Interviewer: This site poses a mixed chemical problem. Its strands and loops show greasy side chains, acidic ones and uncharged polar ones close together, so a binder has to cover the nonpolar parts without leaving the charged and polar parts unanswered. The target is a cyanobacterial single-stranded DNA-binding protein, of a family that coats exposed DNA strands. The binder is a nanobody, and both chains are numbered straight along the sequences shown.
The target sequence: MSNAILNTWTVRGNLATDVAITTVALDNGRQTKVADATLYVRGLRDRNGSFAMNLNIWEGSAAWRSLSFLKKGSPIICIGSAEPSPYISQADGMPKAGLTMDVIDVDVKSWLDDRYPSQRAAYNIVA
The starting nanobody: EVQLQASGGGFVQPGGSLRLSCAASGSISRVYKVGWFRQAPGKEREFVSAIRISSGSTSYYADSVKGRFTISRDNSKNTVYLQMNSLRAEDTATYYCAPTMSVGLAGDIGYWGQGTQVTVSS

In silico complex, binder last:
């Protein structure tokens, strides 16, 4: 067996939506849950240059343990595997290029530099 | 661009079977995931099943249909199928297929097009 392709993305953004949780059954009959949300990703210097990424967070992932921190507006860093996910927009009926990440982990504290501990007190007051 | 069209509905007795088709207008290989959804009069839309096209061909089912419905694809015919067995009265609904980014209904799931009616009745 070959592990030929690495597809790992790390992105920072703000959640555009609350998390929506759905229970599903897999082919083997086992139940699991998936949480979905939309992340707005933007450049550090251009707030108008953002794009949307759909996040799929599966039960059992490291990211699942952080669900209580994932609310509309939450600033997060996501790591996972991403791919194009084209769809037809409900809003205007037009085809759209989408991006979807299967999330491995999310971190709110990972953008705090441990060399600057005094910034932890302002963690929940993200500018 | 890819538009999906559901077909294959009909009338069937409880315990019966039907096979729905979801035919793509473009190449289905460019779609990430195809989902089946249903809506009965006076009820909200409900996830039924989905299949990931882009890799792995992983299939997902709502608890209400697991073990009775099977989703599959035929790349040569550019079509996804939903095999519905052991049908019950509560499966009566208009069924829609659509490209989707998730198994749930979070966010913009897209245009659903025309559905196909399934009626399960004695």
């Amino acid at each position: 067996m070959s592990n030929a392709i690495l597809n790992t993305w790390t992105v920072r953004g703000n959640l555009a939506t609350d998390v929506a949780i759905t229970t599903v059954a897999l082919d083997n009959g086992r139940q699991t849950k998936v949480a979905d949300a939309t992340l707005y990703v933007r450049g550090l210097r251009d707030r108008n240059g953002s794009f949307a990424m759909n996040l799929n967070i599966w039960e059992g992932s490291a990211a699942w343990r952080s669900l209580s921190f994932l609310k509309k507006g939450s600033p997060i860093i996501c790591i996972g595997s991403a791919e194009p996910s084209p769809y037809i927009s409900q809003a205007d009926g037009m085809p759209k290029a989408g991006l979807t990440m299967d999330v491995i982990d999310v971190d709110v504290k990972s953008w705090l530099d441990d060399r600057y501990p005094s910034q932890r007190a302002a963690y929940n007051i993200v500018a | 661009e890819v538009q999906l069209q559901a077909s294959g509905g009909g009338f069937v007795q409880p315990g019966g079977s039907l096979r729905l088709s979801c035919a793509a207008s473009g190449s289905i290989s460019r779609v990430y995931k195809v989902g089946w959804f249903r809506q009965a009069p006076g009820k909200e839309r409900e996830f039924v099943s989905a299949i990931r096209i882009s890799s792995g061909s992983t299939s997902y089912y709502a608890d209400s249909v697991k073990g009775r419905f099977t989703i599959s694809r035929d790349n040569s015919k550019n079509t996804v199928y939903l095999q519905m067995n052991s049908l019950r009265a509560e499966d009566t609904a208009t069924y829609y297929c659509a490209p989707t980014m998730s198994v749930g209904l979070a966010g913009d799931i897209g245009y659903w097009g025309q559905g196909t009616q399934v009626t399960v009745s004695s």
How does the starting design meet that surface?

Designer: First, a caution: every structure and every verdict on binding here is computed, not measured. In the starting model, R52 in CDR2 forms salt bridges with the target's E83 and D102, while S54 hydrogen-bonds to E83. Y32 in CDR1 lies against the target's E83, S85 and T100. The long CDR3 loop covers much of the rest, and Y61 in the framework pairs backbone to backbone with the target's A25.

Interviewer: The first step is P99G, near the start of CDR3. What happens?

Designer: P99G is predicted to destabilize the complex strongly, so the starting design remains the best design so far. P99 rests on the target's Y87. Glycine has no side chain to replace that nonpolar contact, which may contribute to the loss. The model finds no reliable placement for the variant, so its new contacts can't be read.

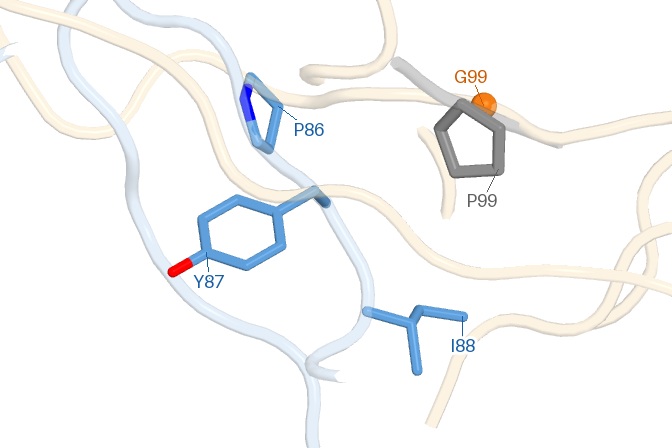
P99G, with the old side chain gray, the new one orange and the target's P86, Y87 and I88 blue, the variant laid onto the earlier design's pose. These views use one predicted model apiece and draw its polar contacts as dashes; the discussion ignores those that don't recur across predictions.

Interviewer: Next comes Y32I/R52I/D108Y, which touches CDR1, CDR2 and CDR3 together.

Designer: Together, these mutations are predicted to destabilize the complex by a wide margin, and they are not kept. R52 is the positive partner of the target's E83 and D102, and isoleucine carries no charge, a likely part of the problem. Y32 also gives up its aromatic ring, while D108 has only a marginal contact with the target's Q90. With no dependable pose, the three effects can't be separated.

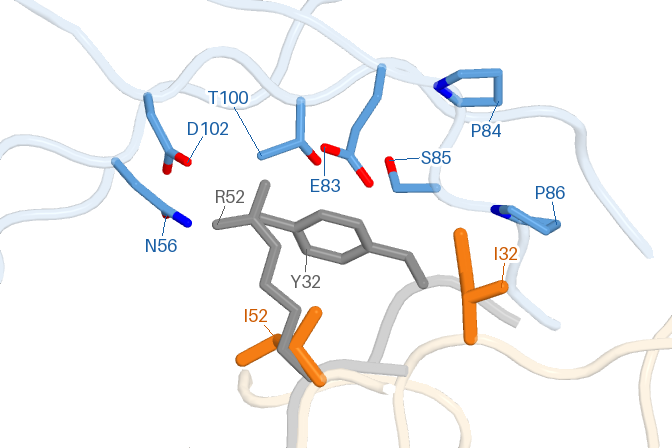
Y32I and R52I beside the target's N56, E83, P84, S85, P86, T100 and D102, the variant laid onto the earlier design's pose.

Interviewer: And G110Q, towards the end of CDR3?

Designer: G110Q is predicted to destabilize the complex severely, so it is dropped. G110 only grazes the target's I88 and Q90. Glutamine is much larger than glycine, and the added bulk may not be tolerated there. Again, the model offers no trustworthy pose to confirm it.

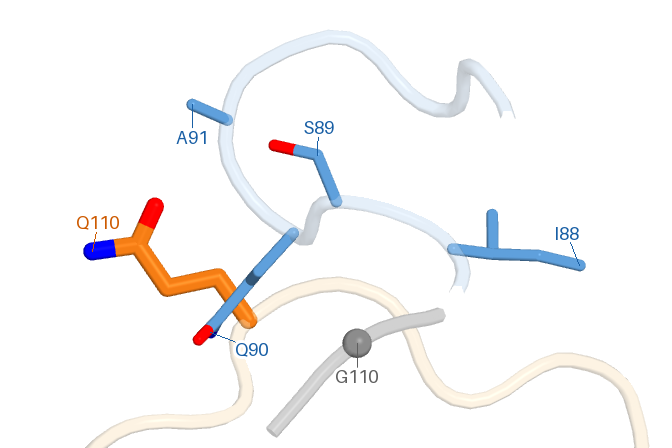
G110Q beside the target's I88, S89, Q90 and A91, the variant laid onto the earlier design's pose.

Interviewer: The next step, M101Q, swaps a greasy side chain for a polar one in the middle of CDR3.

Designer: M101Q is predicted to stabilize the complex, and it becomes the best design so far. M101 already touches the target's N54, S85 and Y87, with a backbone hydrogen bond to N54. Q101 keeps all of that and adds hydrogen bonds to S85 and to the backbone of L99. The likely gain is polarity: glutamine can hydrogen-bond where methionine's side chain offers little.

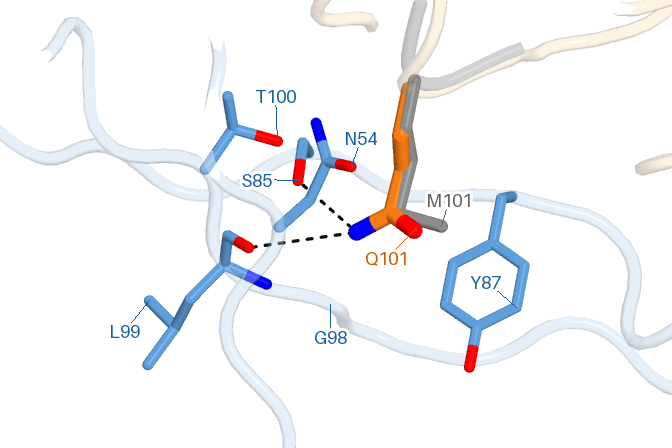
M101Q beside the target's N54, S85, Y87, G98, L99 and T100.

Interviewer: With Q101 in place, V103S makes another CDR3 residue polar.

Designer: This time the mutation is predicted to destabilize the complex, and Q101 goes forward without it. V103 packs against the target's V24 and V34 and makes a backbone hydrogen bond to T22. S103 has only fleeting contact with that area, probably because serine is smaller and less greasy than valine.

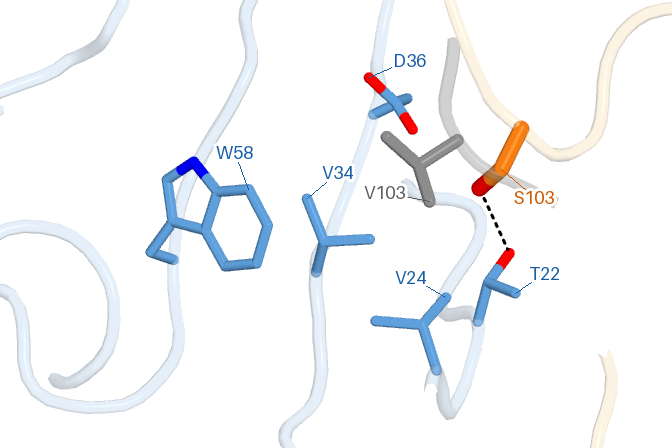
V103S beside the target's T22, V24, V34, D36 and W58.

Interviewer: P99L returns to position 99, now with a larger nonpolar side chain.

Designer: P99L is predicted to destabilize the complex heavily, and proline stays. In the current model P99 touches the target's Y87 and I88; L99 keeps only Y87. Elsewhere, Y32 leaves the target's S85 and T100 for P84, and V103 loses V24. Leucine is greasy too, so loss of nonpolar character doesn't explain the result, and the contacts show the disruption without its cause.

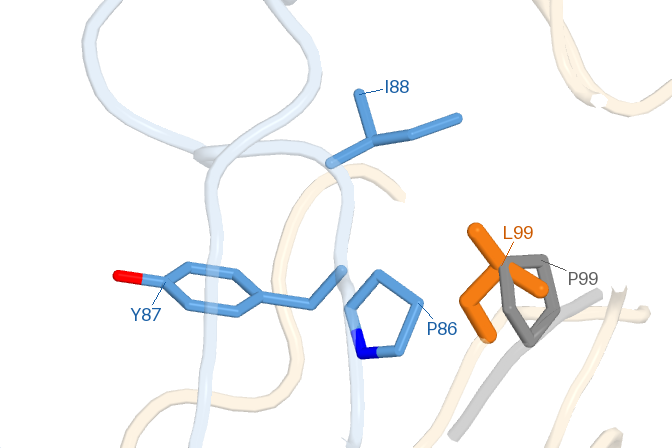
P99L beside the target's P86, Y87 and I88.

Interviewer: What about P99Y/L105T/Y111A, all within CDR3?

Designer: The trio is predicted to destabilize the complex greatly, leaving the best design so far unchanged. Y99 still packs on the target's Y87 and I88. T105 loses L105's packing on A20 and D36, perhaps because threonine is smaller and more polar. A111 exchanges Y111's contacts with D92 and G93 for ones with I88 and Q90, while Y32 drops E83, S85 and T100 and moves to P86. No single mutation can be blamed.

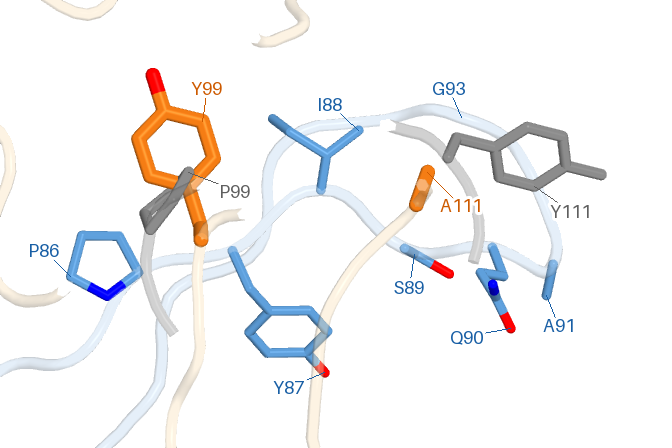
P99Y and Y111A beside the target's P86, Y87, I88, S89, Q90, A91 and G93.

Interviewer: Now Y32R/S54E/S59Y, across CDR1 and CDR2.

Designer: As a set, they are predicted to destabilize the complex by a large amount, and none is retained. Y32 and S54 both contact the target's E83, while S59 lies at the fringe of A25, L26 and D27. S54E brings a negative charge towards the negative E83, so repulsion is a plausible contributor. The variant has no credible pose, and the set doesn't isolate that effect.

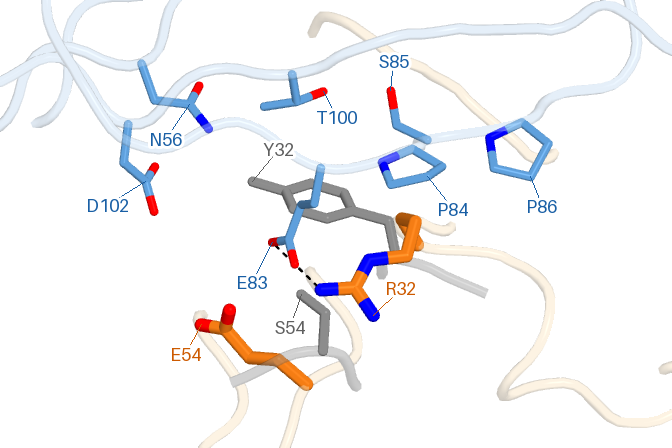
Y32R and S54E beside the target's N56, E83, P84, S85, P86, T100 and D102, the variant laid onto the earlier design's pose.

Interviewer: Y111N takes an aromatic ring away from the end of CDR3.

Designer: Y111N is predicted to leave the stability of the complex essentially unchanged, so the design carried forward keeps Y111. The tyrosine packs on the target's D92 and G93, whereas N111 holds no lasting contact. That suggests the ring's contacts add little here.

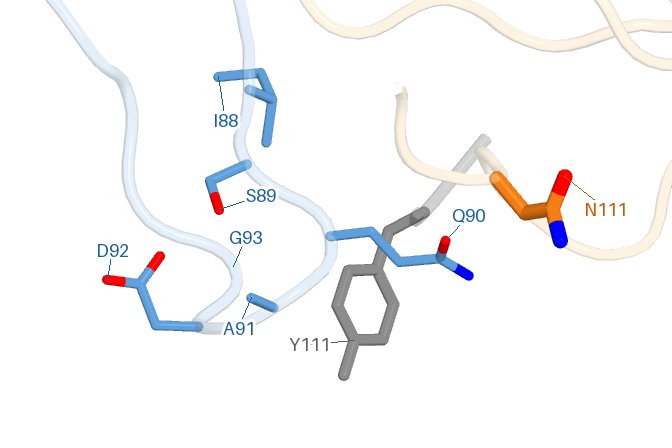
Y111N beside the target's I88, S89, Q90, A91, D92 and G93.

Interviewer: The next step is S59D/V103N/I109R, one mutation in CDR2 and two in CDR3.

Designer: The combination is predicted to destabilize the complex, and it is left behind. N103 hydrogen-bonds to the target's T22 but gives up V103's packing on V24 and V34, as might be expected of a polar side chain. D59 gains a backbone pairing with A25, and R109 barely meets Q90. The whole pose also shifts, moving Y61's backbone pairing from A25 to T23, so the cause can't be pinned to one mutation.

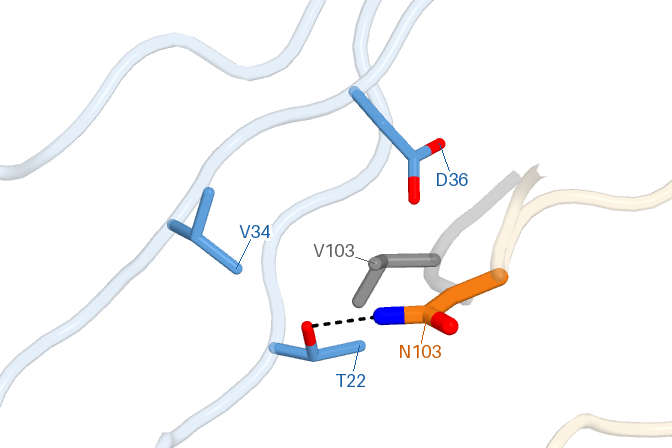
V103N beside the target's T22, V34 and D36, the old binder laid onto the new pose.

Interviewer: G110D puts an acidic side chain at the earlier glycine position.

Designer: G110D is predicted to destabilize the complex, and glycine remains. G110 lightly brushes the target's I88, S89 and Q90; D110 keeps no steady contact. As with G110Q, extra size at this position is a reasonable suspect.

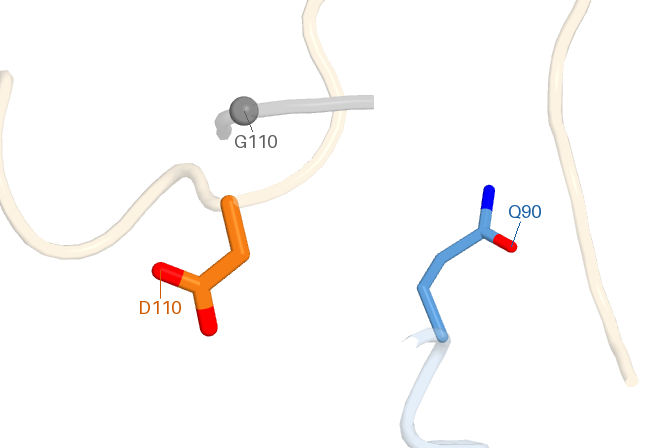
G110D beside the target's Q90.

Interviewer: Next is T100I/S102N/V103I, on either side of Q101.

Designer: These mutations are predicted to stabilize the complex, and all three join the best design so far. N102 now packs on the target's D36 and N54 and hydrogen-bonds to N54, where S102 made only loose contact. I103 packs on T22 but loses V103's backbone hydrogen bond there and its packing on V24 and V34. I100 still has little contact. Nearby, G104 gains a backbone hydrogen bond to D36, and L105 reaches A37. Asparagine's larger polar side chain may help, but the gain belongs to the set.

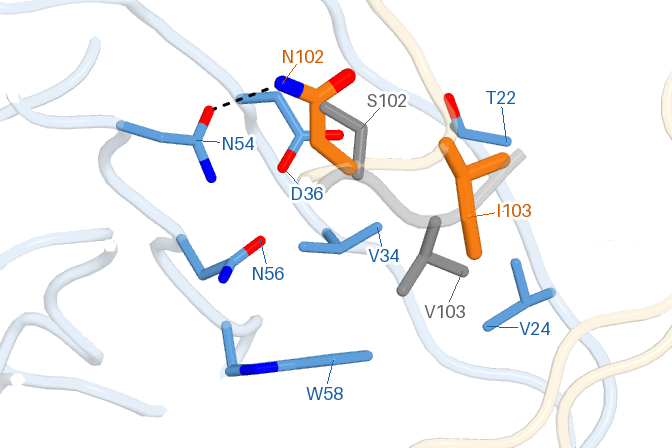
S102N and V103I beside the target's T22, V24, V34, D36, N54, N56 and W58.

Interviewer: G104L then places a large greasy side chain beside I103.

Designer: G104L is predicted to stabilize the complex, and it is carried forward. L104 packs on the target's A20 and D36, a surface glycine has no side chain to cover. The backbone hydrogen bond moves from D36 to Q90, and A106, G107 and D108 also gain backbone bonds to Q90. Some packing is lost, including Y60 on L26 and L105 on A20, but the overall prediction still improves.

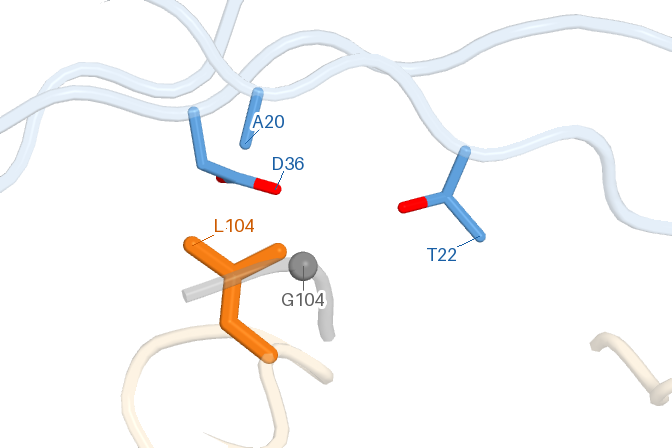
G104L beside the target's A20, T22 and D36.

Interviewer: What does L105T do on its own in this new setting?

Designer: L105T is predicted to destabilize the complex drastically, so L105 stays. Both side chains barely reach the target's Q90, so direct contact doesn't explain the loss. The damage appears elsewhere: P99 loses Y87 and its backbone pairing with I88, and Q101 loses its packing on S85. Leucine's greasier side chain may support the loop, though that remains a guess.

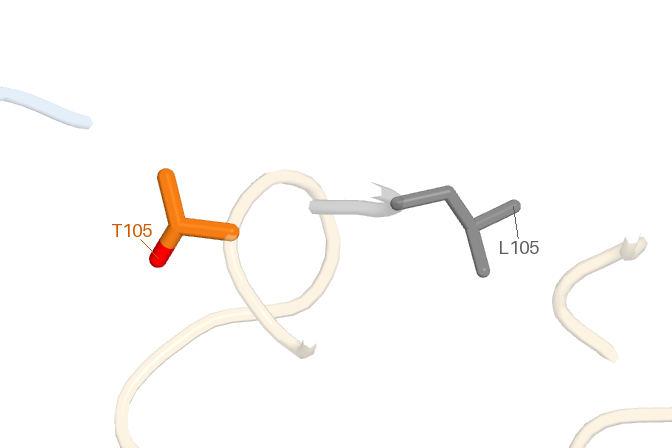
L105T, the old binder laid onto the new pose, with no target residue close enough to be drawn.

Interviewer: And A106I, one position further along?

Designer: A106I is predicted to make no real difference to the stability of the complex, and A106 is kept. The backbone hydrogen bond to the target's Q90 survives, and the larger I106 also packs on Q90. That extra nonpolar contact with a polar residue seems to bring little benefit.

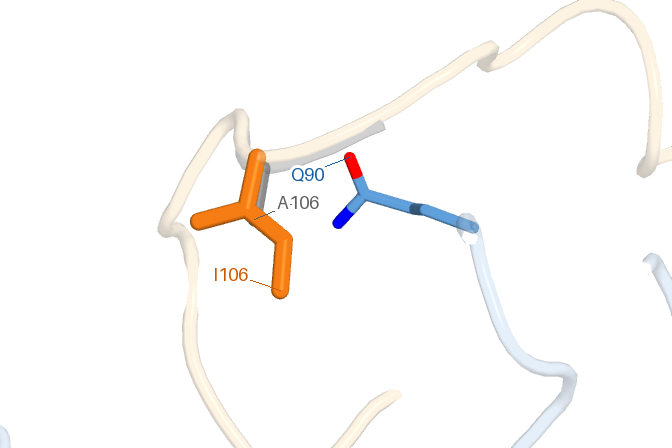
A106I beside the target's Q90.

Interviewer: Which design stands at the end?

Designer: The overall best is the one reached with G104L. It carries T100I/M101Q/S102N/V103I/G104L and is predicted to be far more stable in complex than the start.
The final nanobody: EVQLQASGGGFVQPGGSLRLSCAASGSISRVYKVGWFRQAPGKEREFVSAIRISSGSTSYYADSVKGRFTISRDNSKNTVYLQMNSLRAEDTATYYCAPIQNILLAGDIGYWGQGTQVTVSS

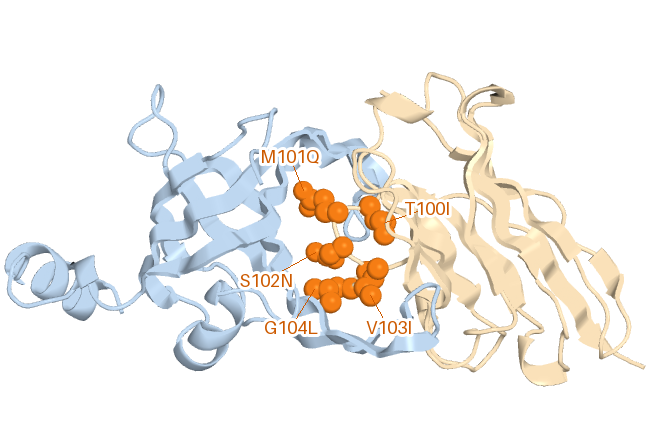
The whole final complex, with the target pale blue, the binder pale orange and the side chains that differ from the start shown as orange spheres.

Interviewer: So what does this target want from a binder?

Designer: The predictions favor a positive side chain at R52, facing the target's E83 and D102, with aromatic Y32 and small, polar S54 nearby. Those two CDR1 and CDR2 lessons stay tentative, because their mutations were only tried in groups. In CDR3, proline is favored at 99: glycine and leucine each do much worse alone. Position 101 suits a polar side chain that can hydrogen-bond, as glutamine does with S85 and L99. Position 103 favors a nonpolar side chain over serine, and 104 rewards a large greasy one over glycine. N102 looks useful, but its gain is shared with I100 and I103.

L105 is worth keeping even though it hardly touches the target. At 110, the predictions favor glycine and warn against glutamine or aspartate. Positions 106 and 111 look more forgiving: A106I and Y111N change little. The broad pattern is to match charge at the acidic patch, place polar groups where the target can answer them, and keep greasy side chains where they cover nonpolar surface or may steady the loop.